Substitutions in a nanobody against a Prevotellaceae lipocalin-like protein

The target is a lipocalin-like domain-containing protein from Prevotellaceae.

Target sequence: MKRWFLSILLTLACTCTWAQNTNEPFKGHLYNKEYKVYLHINFYQNNILIPGQELFGQVAGYFGADLDSRKWIFTNVTLKDNHTAALLVTNDYGSEDLEATLTAQPDGTFVFEQGKGSTIKFAIQRKWQKMPRRLVFVKQ

Starting nanobody, numbered sequentially rather than by an antibody scheme: QLQLVESGGGLVQAGGSMRLSCAASGSISVYPMGWHRQAPGKQRELVAAIFLENTKYDDSVKGRFTISRDNTKNTVYLQMNSLKVEDTAVYYCARINMRTGEASYWGQGTQVTVSS

Every structure and outcome here is a computed prediction, and none rests on a measurement.

The first mutant, L52E/K56R/R95Y, ranks lower than the starting design, which remains the running best. In the original nanobody, CDR2 residues Leu52 and Lys56 rest against target Thr75 and Leu55 respectively, while Arg95 in CDR3 hydrogen-bonds to the backbone of target Gly94. The mutant cannot be placed reliably on the target, and no single substitution can be blamed.

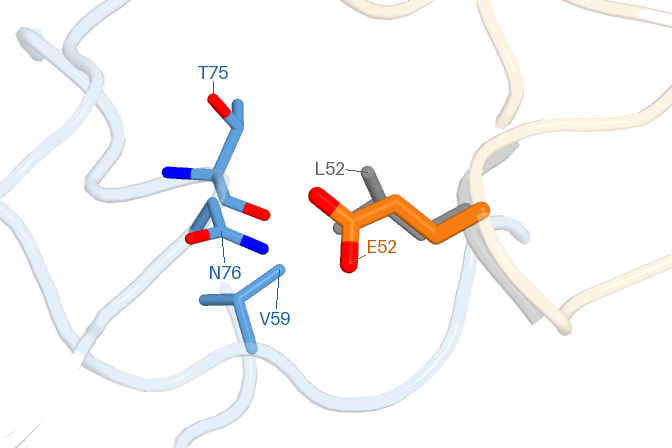
L52E is overlaid on the earlier pose near target Val59, Thr75 and Asn76, with the old side chain gray, the new one orange and target residues blue. Here and below, any dashes link polar atoms that lie close in one sampled model; the text goes by what most predictions agree on, which may be fewer bonds.

F51L, in CDR2, is predicted to bind more weakly. The binder's Phe51 lies against target Phe56, Val59 and Thr75, and with leucine the binding mode becomes uncertain. This largely nonpolar patch probably needs the broad surface of the ring.

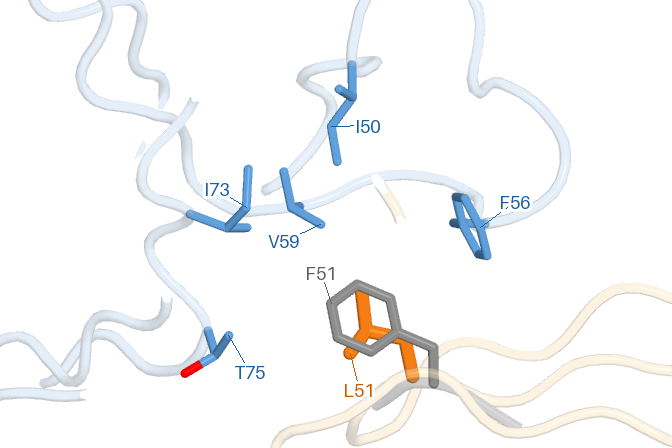
F51L is shown with target Phe56, Val59 and Thr75.

R99L, in CDR3, comes out behind in the prediction. The binder's Arg99 forms a salt bridge with target Asp92 and hydrogen bonds to target Ser69 and Tyr93. A leucine side chain can make neither kind of interaction, which may be why no convincing complex emerges.

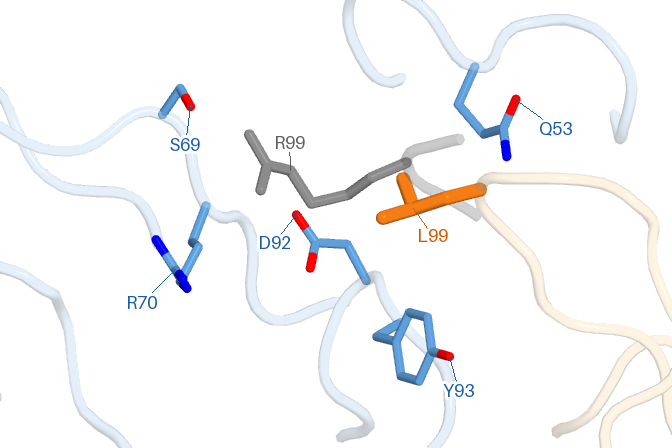
R99L is shown with target Ser69, Asp92 and Tyr93.

N97D/M98D/R99Y is a poorer predicted binder, with no dependable placement. In the running best, Asn97 touches target Tyr93, and Met98 nestles among target Ile50, Phe56 and Ile73. Burying a charge among those nonpolar residues could be costly, as could losing the binder's Arg99, but the effects cannot be separated.

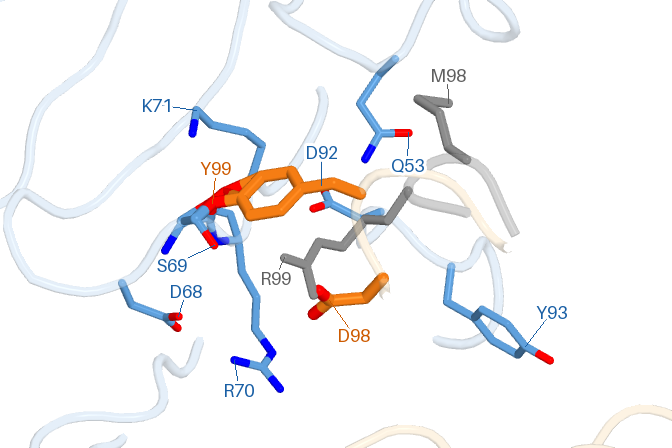
R99Y and M98D appear near target Gln53, Arg70, Asp92 and Tyr93.

N54D, in CDR2, ranks about level and is not kept. The binder's Asn54 hydrogen-bonds to the backbone of target Phe56, whereas aspartate bonds to that of target Gly57. This position seems able to trade one polar contact for another.

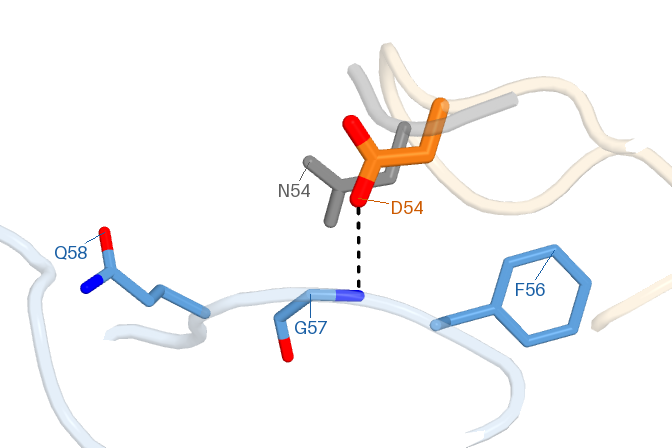
N54D is shown with target Phe56, Gly57 and Gln58.

P32L, in CDR1, comes out ahead in the prediction and becomes the running best. The binder's Pro32 touches target Phe56, while Leu32 has no consistent partner in this model, and binder Asn54 also stops leaning on that ring. The contacts do not explain the gain.

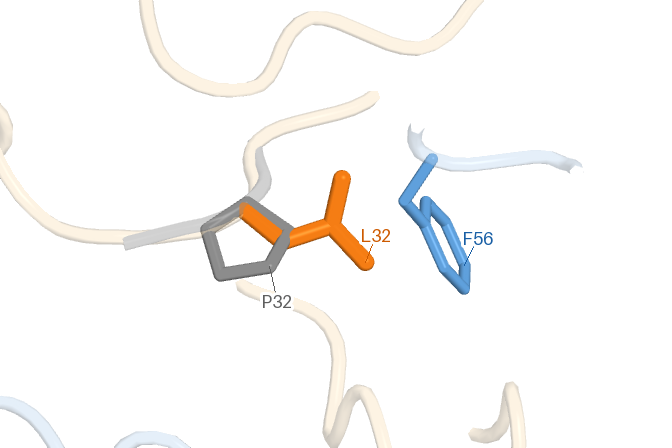
P32L is shown beside target Phe56.

V30N/Y31H/M98L is a predicted loss. In the running best's CDR1, Val30 meets target Thr75 and Leu88, and Tyr31 hydrogen-bonds to target Asp97. In CDR3, Met98 lies against target Phe56 and Ile73. With both loops altered, the model settles on no clear complex.

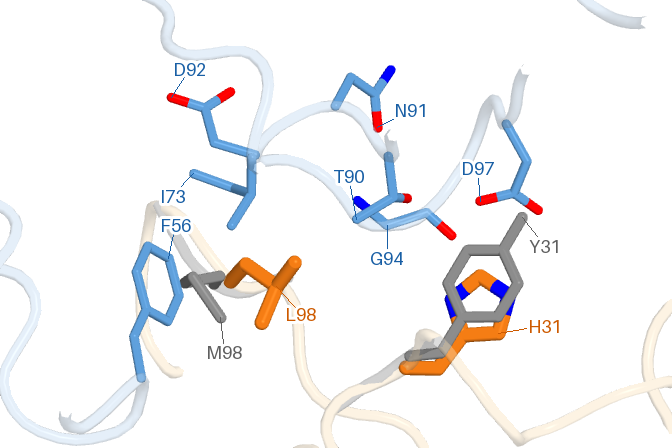
M98L and Y31H appear with target Phe56, Ile73, Thr90 and Asp97.

N54R/K56Y/N97R leaves the ranking essentially unchanged and is not carried forward. The binder's Arg54 keeps the bond to the target Phe56 backbone, its Tyr56 touches target Leu55 and Phe56, and its Arg97 still meets target Tyr93. Losses elsewhere, including CDR1 contacts with target Thr90, may offset the added packing.

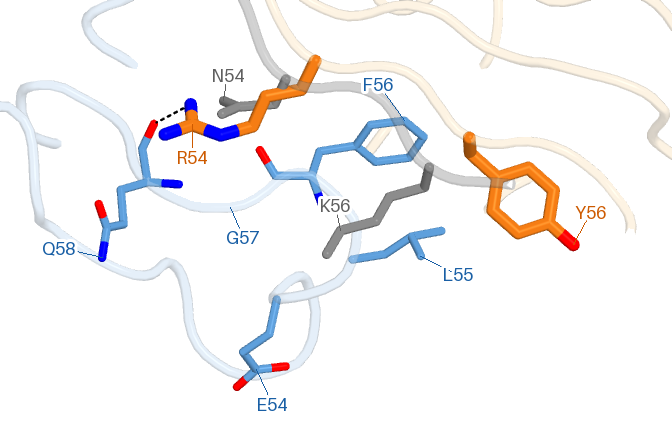
N54R and K56Y appear with target Leu55, Phe56 and Gly57.

V30I/L32F/R99N ranks far lower. It enlarges two CDR1 side chains and shortens binder residue 99, whose arginine reaches target Ser69 and Arg70. Either crowding or lost reach could contribute, but the modelled complex is too uncertain to tell.

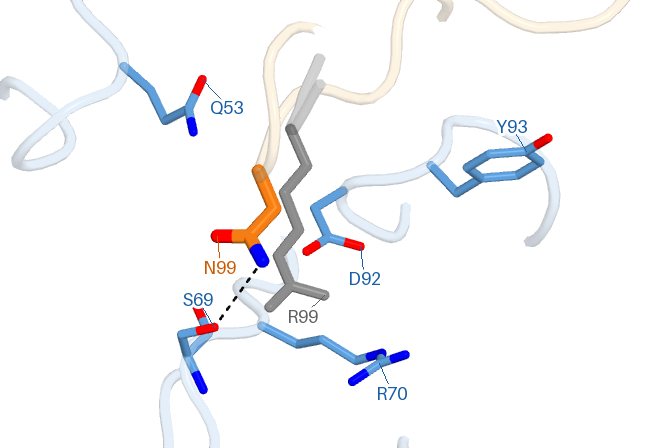
R99N is shown with target Ser69, Arg70 and Asp92.

S104I, in CDR3, is predicted to bind much more tightly and joins P32L in the running best. The binder's Ser104 only grazes target Tyr93, whereas isoleucine sits against both Tyr93 and Gly94. The larger, nonpolar side chain probably covers this target loop better, even though binder Arg99 gives up its own packing against Tyr93.

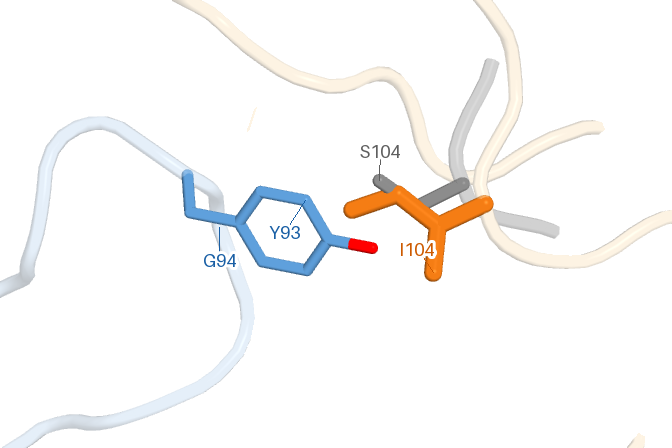
S104I is shown with target Tyr93 and Gly94.

Y31T/N97F/I104S is a large predicted loss, and its position on the target is unresolved. It removes the binder's Tyr31 ring, puts a bulky phenylalanine at a position facing target Tyr93, and restores Ser104. That reversal probably accounts for part of the drop, given the effect of S104I alone.

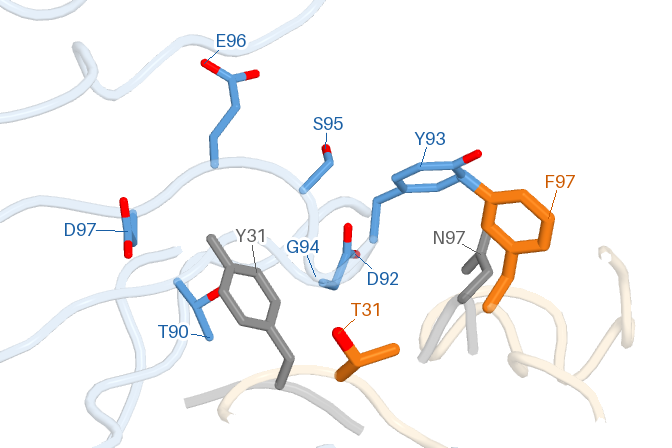
Y31T and N97F appear with target Thr90, Tyr93, Gly94 and Asp97.

E53R, in CDR2, makes no real difference to the prediction and is set aside. The binder's Glu53 has no stable target contact, and arginine merely brushes target Asn46. Reversing a charge seems to matter little at the rim of this interface.

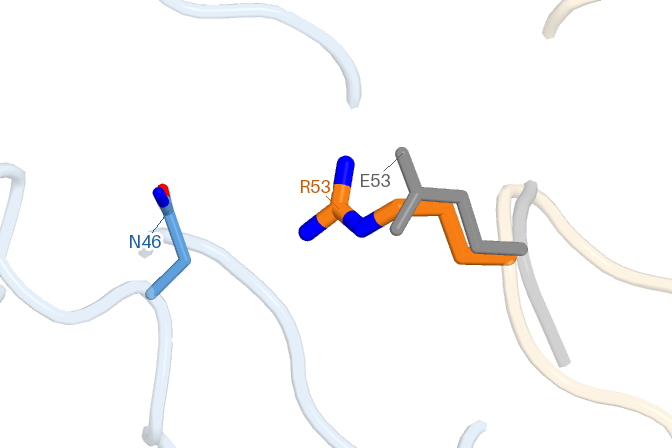
E53R is shown near target Asn46.

Y31A comes out far behind in the prediction. The binder's Tyr31 lies along target Thr90, Gly94, Ser95 and Asp97, hydrogen-bonding to the last. Alanine keeps none of this, and neighboring binder Val30 loses its contacts with target Leu88, Thr90 and Asp97. The tyrosine therefore appears both to grip the target and to hold CDR1 in place.

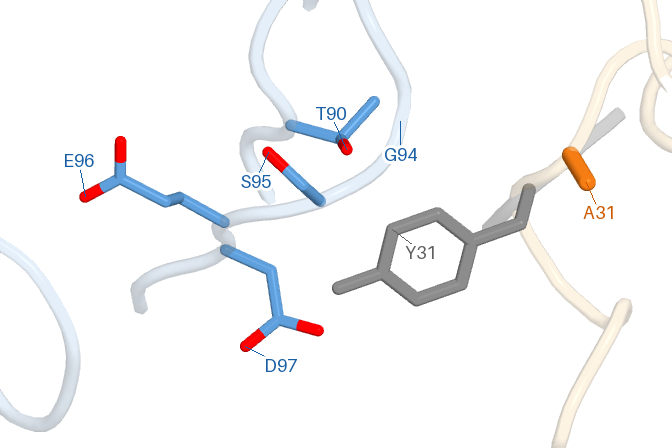
Y31A is shown with target Thr90, Gly94, Ser95 and Asp97.

V30N/Y31H/M98L, now made on the design carrying Ile104, ranks lower. The binder's Asn30 gains a hydrogen bond to target Thr75, but its His31 touches only target Gly94, and its Leu98 no longer reaches target Ile73. Losing the tyrosine is a plausible cause in light of Y31A, although this mutant does not isolate it.

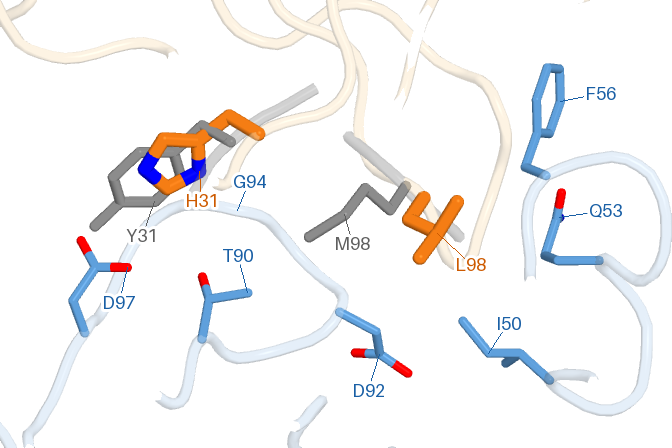
M98L and Y31H appear with target Gln53, Phe56, Gly94 and Asp97.

V30N/N97S/G101L is a better predicted binder, and all three substitutions enter the running best. The binder's Asn30 gives up valine's contacts with target Leu88 and Asp97 but hydrogen-bonds to target Thr75. In CDR3, Ser97 adds a bond to the target Tyr93 backbone, and Leu101 reaches target Phe56, where glycine had no lasting contact. Each pairing makes chemical sense, but none can take the credit alone.

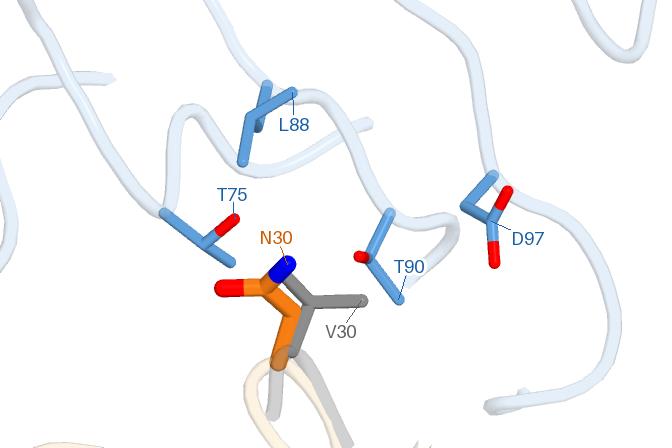
V30N is shown with target Thr75, Leu88, Thr90 and Asp97.

R95L/S97Y/R99L is predicted to bind far more weakly. The replaced binder residues bond to one target loop: Arg95 to the Gly94 backbone, Ser97 to the Tyr93 backbone, and Arg99 to Asp92. No reliable complex is found, plausibly because this polar network is dismantled.

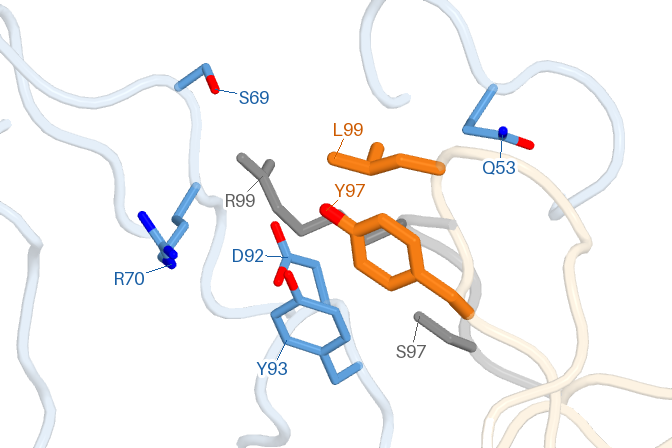
R99L and S97Y appear with target Ser69, Asp92 and Tyr93.

R99N on its own is a predicted loss. The binder's Asn99 hydrogen-bonds to target Asp92 and Tyr93, but the salt bridge and the bond to target Ser69 disappear. Target Tyr93 also loses its bond to binder Ser97 and its contact with binder Ile104. Arginine's length and charge seem worth having despite the nearby positive charge of target Arg70.

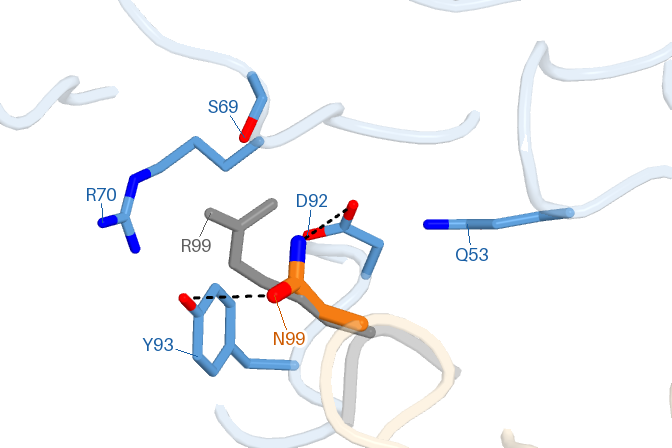
R99N is shown with target Ser69, Arg70, Asp92 and Tyr93.

N30V/N54T/S97D ranks lower than the running best. The binder's Thr54 preserves asparagine's contacts, but its Val30 lacks the hydrogen bonds to target Thr75 and Thr90, and its Asp97 lacks the one to target Tyr93. Binder Thr100 and Ile104 also lose touch with that tyrosine. This points tentatively to binder positions 30 and 97.

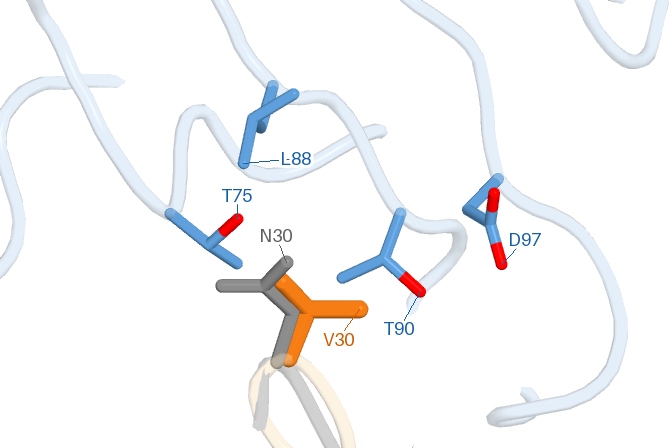
N30V is shown with target Thr75, Leu88 and Thr90.

The overall best design is V30N/P32L/N97S/G101L/S104I, which ranks far higher than the start. Its interface is confidently predicted, and in this model its Leu32 does touch target Phe56.

Final sequence: QLQLVESGGGLVQAGGSMRLSCAASGSISNYLMGWHRQAPGKQRELVAAIFLENTKYDDSVKGRFTISRDNTKNTVYLQMNSLKVEDTAVYYCARISMRTLEAIYWGQGTQVTVSS

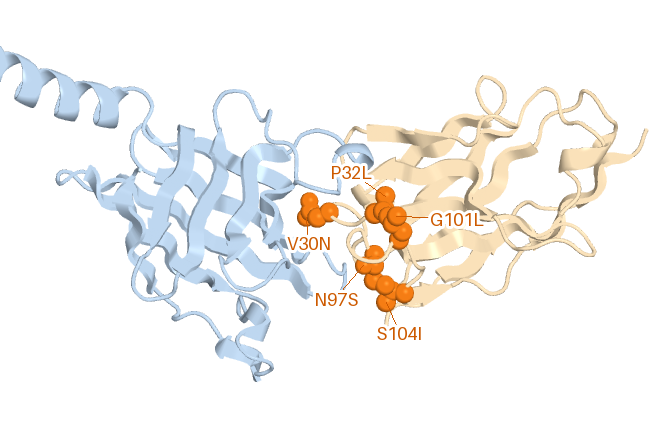
The final complex shows the target in pale blue and the binder in pale orange, with side chains that differ from the start as orange spheres.

The predictions favor a binder that engages two parts of the target. For the target stretch from Thr90 to Asp97, they favor a tyrosine at binder position 31 for packing and hydrogen bonding, a long, positive arginine at 99, and a nonpolar isoleucine at 104. Single substitutions support each of these. Hydrogen bonds from binder Asn30, Arg95 and Ser97 also appear useful, though that evidence comes from combined changes.

Around target Phe56, Val59 and Ile73, the predictions favor nonpolar side chains: an aromatic ring at binder position 51, leucine at 32 and, less certainly, Met98 and Leu101. Binder positions 53 and 54 appear more tolerant. The changes to avoid, as modelled, are shrinking the binder's Tyr31 or Phe51, replacing its Arg99 with a shorter neutral residue, and stripping CDR3 of the polar groups that meet the target backbone.